# Mutating a minibinder against a Bacilli deoxyguanosinetriphosphate triphosphohydrolase

Target, deoxyguanosinetriphosphate triphosphohydrolase from Bacilli: MAYKDEQLHEEKVFKDPVHRYVHVRDRVIWDLVGTKEFQRLRRIKQLGTSFLTFHGAEHSRLNHSLGVYEIVRRILINFEDRPKWNQEERLLCLCAALLHDLGHGPFSHSFEKVFKLDHEEFTRQIILGDTEVHQVLSKVSEGFPQKVADVINKTYHDNW

Starting binder: MSRRLTEEELERIEDKMLEVAMRRVKRMMEKAMEKDDDGDGDGVIEIMVKLIQMVKMLMWMLEQLEEVVEQ

Predicted structure:
Amino acid sequence: MAYKDEQLHEEKVFKDPVHRYVHVRDRVIWDLVGTKEFQRLRRIKQLGTSFLTFHGAEHSRLNHSLGVYEIVRRILINFEDRPKWNQEERLLCLCAALLHDLGHGPFSHSFEKVFKLDHEEFTRQIILGDTEVHQVLSKVSEGFPQKVADVINKTYHDNW
Amino acid sequence: MSRRLTEEELERIEDKMLEVAMRRVKRMMEKAMEKDDDGDGDGVIEIMVKLIQMVKMLMWMLEQLEEVVEQ
């Protein structure tokens, strides 16, 4: 069985303070969540200056990334039977959703724009560099890390 | 008393917002896929990009709602 087709014996479910439940069944997604580069997002607050005043004040960029992944996952279920939407394309979309925020630092988005911190470039460096994320993505297919990085980059550059 | 939303009320509002937004995104996806000729893969990539952009915006809106309501 190809790595990209592997599923977990038991679905992993994460409880999210902002959203109810995040579901993981794909081996690829589970392995990405467990990488040290993704796990570091747990230490970075998503809501910037408001994190101290909210019940979910511990809402991190890890939780945000899982939330984006989950909403995308739910939407893609509705298109599982479409011939153009194969397993690798499904994983490409899910991985890009999961990893889109990977290069963020501990500062707010507004702060990063003012000081021109290039989280888009950092995300790309993590995906394409000598990292656990890259190792996992490389097992999906040749060129898959590059495809993921390219999709994420396009989400920062609005053609719509 | 000052009326703060209970955790249950907040969940119900968020569930409704999510349901409505996902239905709209799903409809947009259906239209995009109907127009996508299967002659190349660039159309699929464009659909992925748009989907992720819309979901990121939706997620941001939900997070802002939680912040405002809790204040």

Every structure and change in binding described here was computed, not measured.

## Design 1: E11R/K56I/M59Q

E11R/K56I/M59Q in the binder was expected to raise affinity for the target, and this became the current lead. On the binder's second helix, Q59 kept the methionine's packing against target H64, G67 and V68 and added a hydrogen bond to H19. I56 lay against target V68 and H100, as the lysine had. On the first helix, R11 gave up a backbone hydrogen bond and packing with target R20, and put like charges close together. The new bond from Q59 may have helped, but no mutation was tested alone.

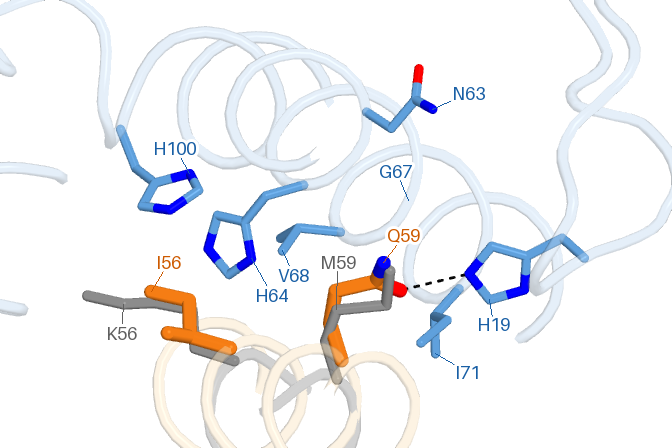
M59Q and K56I near target H19, H64, V68 and H100, with old side chains gray, new ones orange and target residues blue. Dashes in these pictures mark polar contacts in a single prediction; the description keeps to bonds found in a majority of the models.

## Design 2: D37Y

With D37Y, predicted binding held steady, and the lead was unchanged. At the end of the binder's first helix, the aspartate had made a backbone hydrogen bond to target K84. Tyrosine packed against that lysine instead, apparently an even trade.

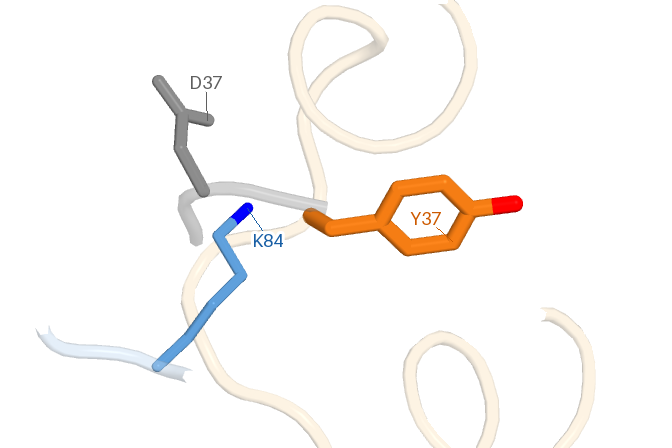
D37Y beside target K84.

## Design 3: D36S/M48A/Q53R

D36S/M48A/Q53R brought no predicted change from the current lead and was not kept. Binder S36 let go of target K84, while A48 traded methionine's contacts with target W85, E89, L92 and C93 for one with V151. Binder R53 replaced hydrogen bonds to the backbone of target T155 and D158 with one to the K154 backbone and a salt bridge to D158. Gains and losses may have canceled.

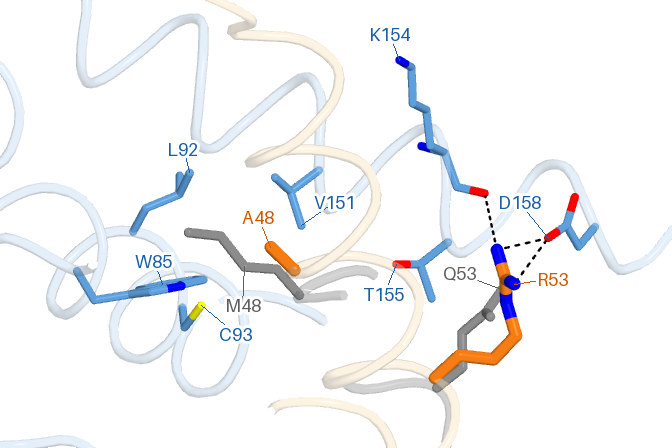
Q53R and M48A with target W85, C93, V151, K154, T155 and D158.

## Design 4: V25I

V25I amounted to a predicted upgrade to binding and was carried forward as the new lead. Both side chains, on the binder's first helix, rested on target I75, so the extra methylene probably made a snugger hydrophobic fit. Binder M22 also reached target I71, while binder D37 lost its hydrogen bond to K84.

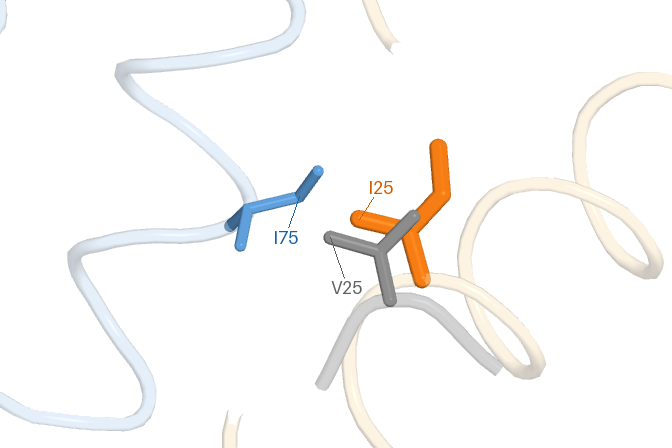
V25I against target I75.

## Design 5: M33Q/M48Y/V49I

M33Q/M48Y/V49I placed far below the current lead in predicted binding and was dropped. Binder M33 had covered target F79, R82 and W85, but the polar glutamine kept only R82. Binder Y48 held target W85 and C93 but lost E89 and L92, while I49 retained valine's contacts with K154 and T155. The first helix also lost contacts with target R20, I71 and R74. Stripping hydrophobic cover from the aromatic rings, or forcing in a rigid tyrosine, could have unsettled the fit.

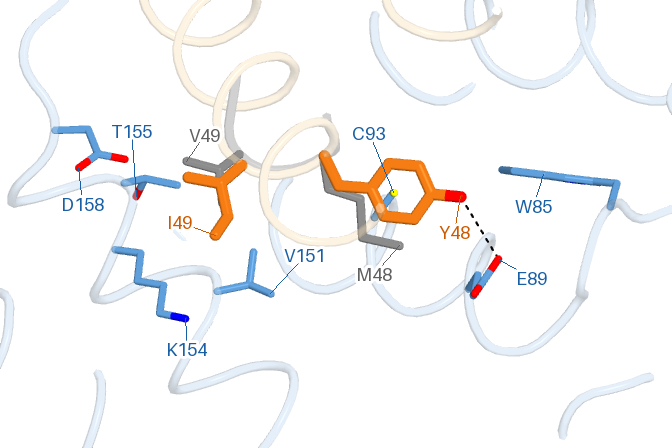
M48Y and V49I near target W85, E89, C93, K154 and T155.

## Design 6: V49I

V49I alone was expected to leave affinity intact, and the lead stayed as it was. The larger side chain touched the same target residues, K154 and T155. This pointed to M33Q, M48Y or the combination as the problem in design 5.

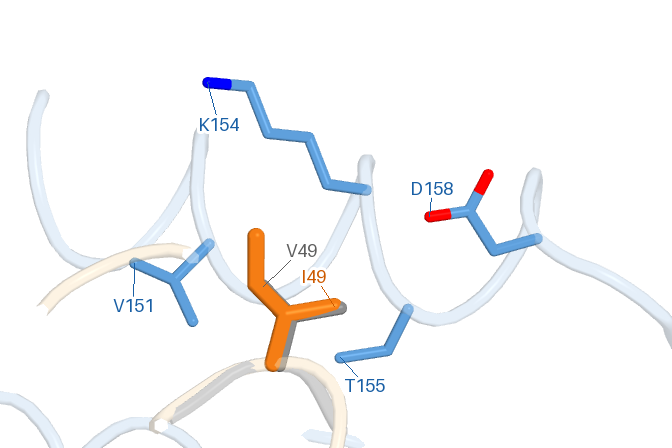
V49I beside target K154 and T155.

## Design 7: V44F

With V44F, modelled binding stayed about the same, so the lead kept valine. Early in the binder's second helix, phenylalanine preserved the packing on target K84 and W85 and extended it to E89. There was evidently room for a ring, but no clear reward.

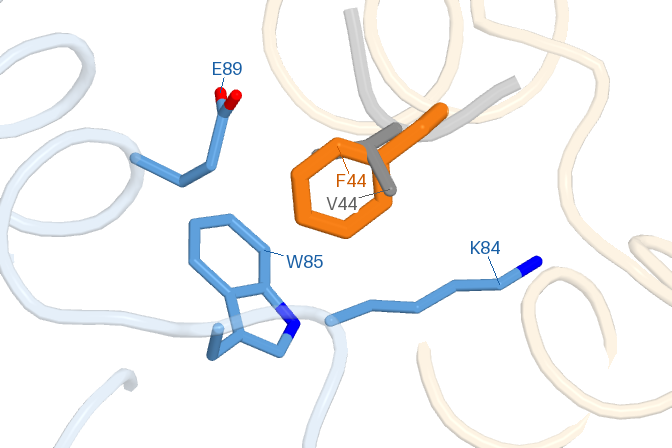
V44F with target K84, W85 and E89.

## Design 8: M28R

For M28R, the prediction was no change from the current lead, which stayed in place. Neither methionine nor arginine at this first-helix position made a lasting contact with the target, which probably explains why a new charge mattered so little.

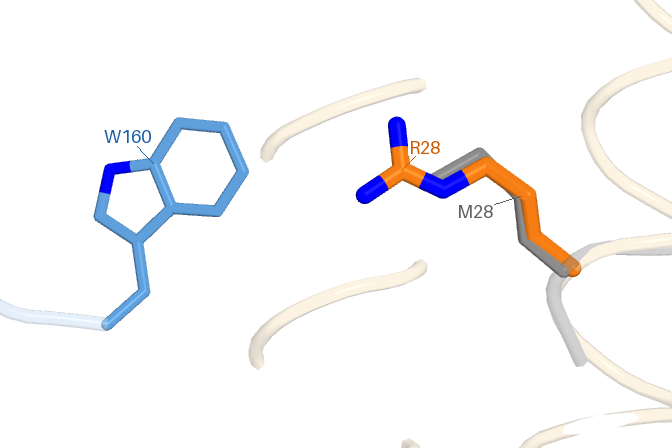
M28R with target W160.

## Design 9: E30D/L51M/E63Q

E30D/L51M/E63Q was a neutral set of mutations for predicted binding and was not adopted. Binder D30 stayed on target F79 and added a salt bridge to R82. M51 kept leucine's contacts with target V72 and I75 and reached C93. Q63 kept its hydrogen bond to target H64, added one to Q46 and touched H59. Elsewhere, binder V44 and I52 lost target W85 and A96, respectively, which may have offset the additions.

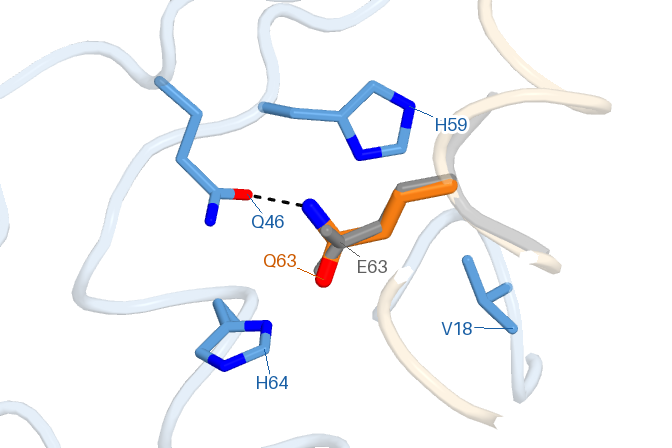
E63Q among target V18, Q46, H59 and H64.

## Design 10: I47G/I56R/E67D

I47G/I56R/E67D came out level with the current lead in predicted binding and was set aside. Binder G47 lost isoleucine's contact with target W85, and D67 withdrew from a surface that glutamate had only grazed. R56 still packed on target V68 and H100, presumably through its aliphatic stem. That a positive charge was tolerated here argued against removal of the lysine's charge as the source of the gain in design 1.

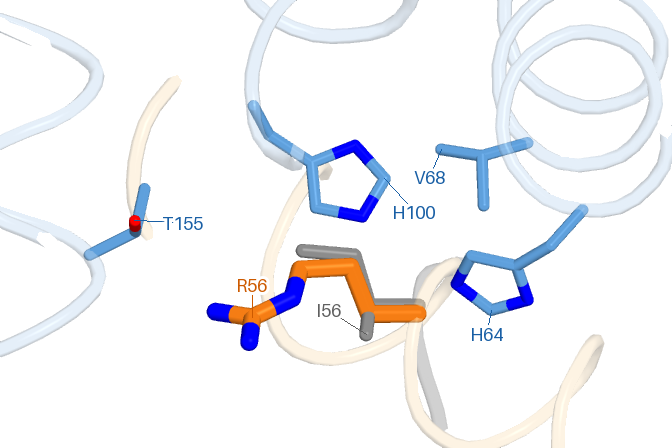
I56R near target H64, V68, H100 and T155.

## Design 11: I52L

I52L was expected to preserve affinity, and the lead retained isoleucine. In the middle of the binder's second helix, I52 had nestled against target C93, A96, A97 and T155. Leucine touched only the two alanines, so similar hydrophobic bulk seemed sufficient despite the different branching.

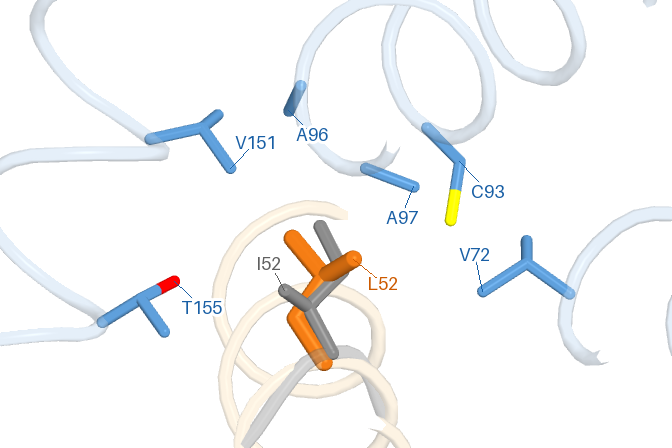
I52L among target C93, A96, A97 and T155.

## Design 12: M48G

With M48G, predicted binding held its level, and the lead did not change. Glycine only brushed target W85 and C93, where methionine had packed against both as well as E89 and L92. Binder V44, V49 and L51 picked up target E89, V151 and L76, respectively, perhaps compensating. Together with design 3, this suggested that M48 was less essential than it looked.

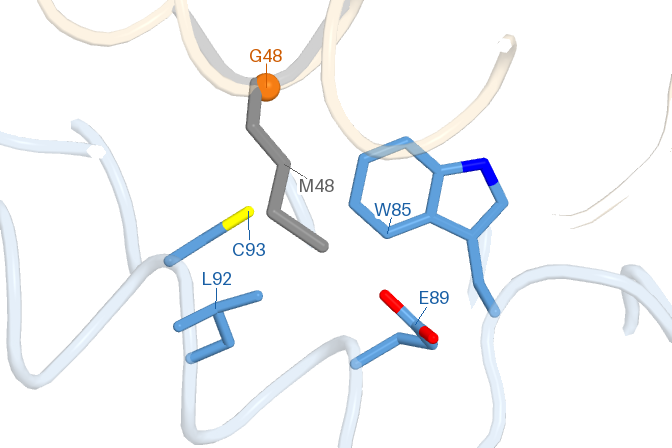
M48G with target W85, E89, L92 and C93.

## Design 13: L51F

L51F was modelled as no change from the current lead and was not taken forward. Binder L51 had sat on target V72 and I75, and phenylalanine spread onto L76 and C93 as well. As with methionine in design 9, covering more of this hydrophobic patch brought no clear gain.

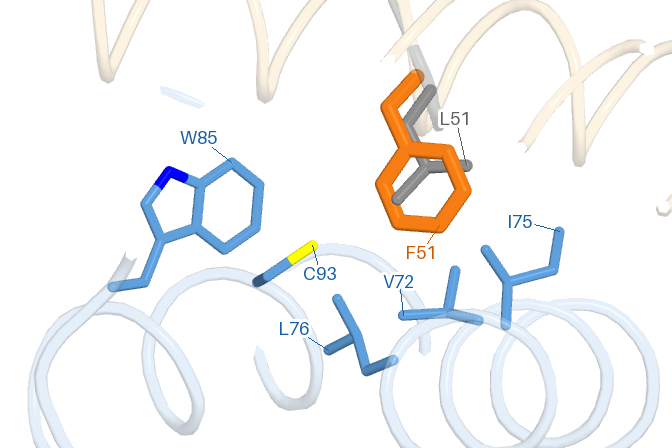
L51F against target V72, I75, L76 and C93.

## Design 14: I56N

I56N counted as a neutral mutation for predicted binding, leaving the lead in place. The binder's asparagine exchanged packing on target V68 and H100 for hydrogen bonds to H64 and H100 and a contact with W160. With valine and histidines side by side, this part of the target seemed to accept either nonpolar or polar partners.

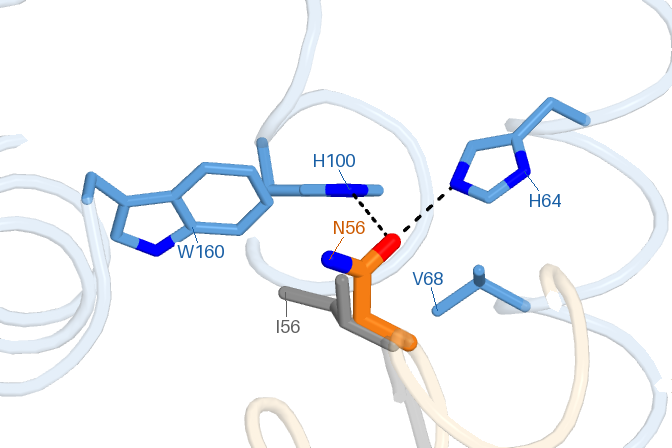
I56N with target H64, V68, H100 and W160.

## Design 15: D15S

D15S ranked alongside the current lead in predicted binding and was not kept. Serine on the binder's first helix gave up the salt bridge to target R20 and found no steady partner. That ion pair may have contributed little, as is common when water competes for the charges.

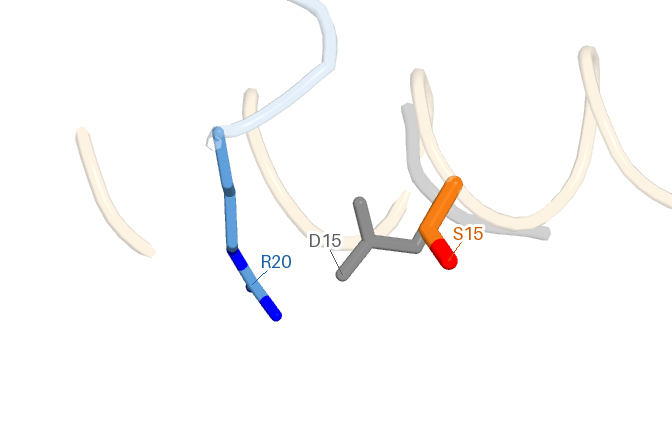
D15S near target R20.

## Design 16: V49I/I52V/E66G

V49I/I52V/E66G was expected to lower affinity for the target and was dropped. Binder V52 kept target T155 but lost C93, A96 and A97. G66 lost glutamate's contact with target P17 and only skimmed F54, while I49 stayed on K154 and T155. Since V49I alone had been neutral, the likelier causes were an underfilled pocket at position 52 or a helix-weakening glycine at 66, though the two were not separated.

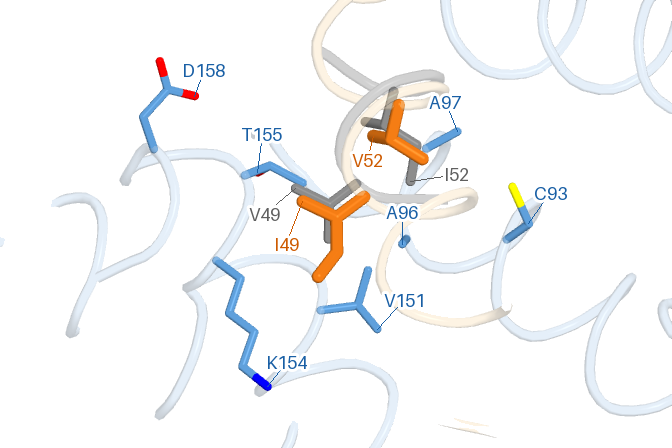
I52V and V49I with target C93, A96, A97, K154 and T155.

## The final design and what the target wants

The best design overall was design 4, which carried E11R/V25I/K56I/M59Q and was predicted to bind better than the starting binder, with a confidently modelled interface.

Final binder: MSRRLTEEELRRIEDKMLEVAMRRIKRMMEKAMEKDDDGDGDGVIEIMVKLIQMVIMLQWMLEQLEEVVEQ

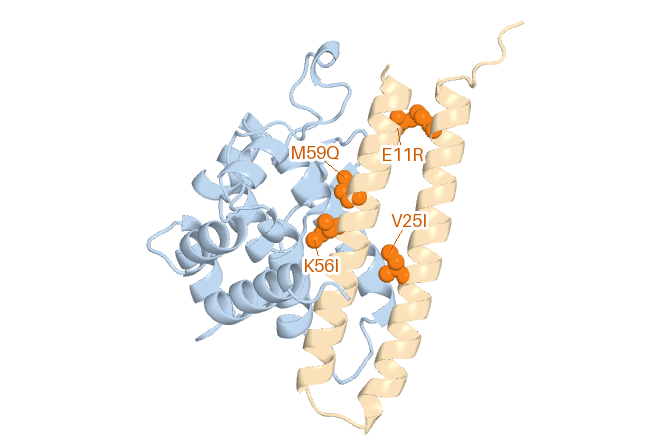
The whole final complex, with the target pale blue, the binder pale orange and side chains that differ from the start as orange spheres.

The predictions favor a hydrophobic face shared by both binder helices. On the first, L18, M22 and I25 cover target I71 and I75, while M29 and M33 cover F79 and W85. Isoleucine over valine at 25 was the only gain traced to a single mutation. On the second helix, L51, V55 and L58 meet the target's V68 to I75 stretch, and position 52 appears to need isoleucine or leucine against A96 and A97.

Near the target's histidines, the predictions favor side chains that can both pack and hydrogen-bond, such as binder Q59 with H19, although Q59 was only tested alongside other mutations. Binder position 56 accepted nonpolar, polar and charged residues. Extra bulk at 44, 49 or 51 brought no predicted gain, and the salt bridge from 15 appeared dispensable.

The combinations to avoid, by these predictions, are a polar residue at binder position 33 with tyrosine at 48, and a smaller side chain at 52 with glycine at 66. Which member of each pair did the harm remains unresolved.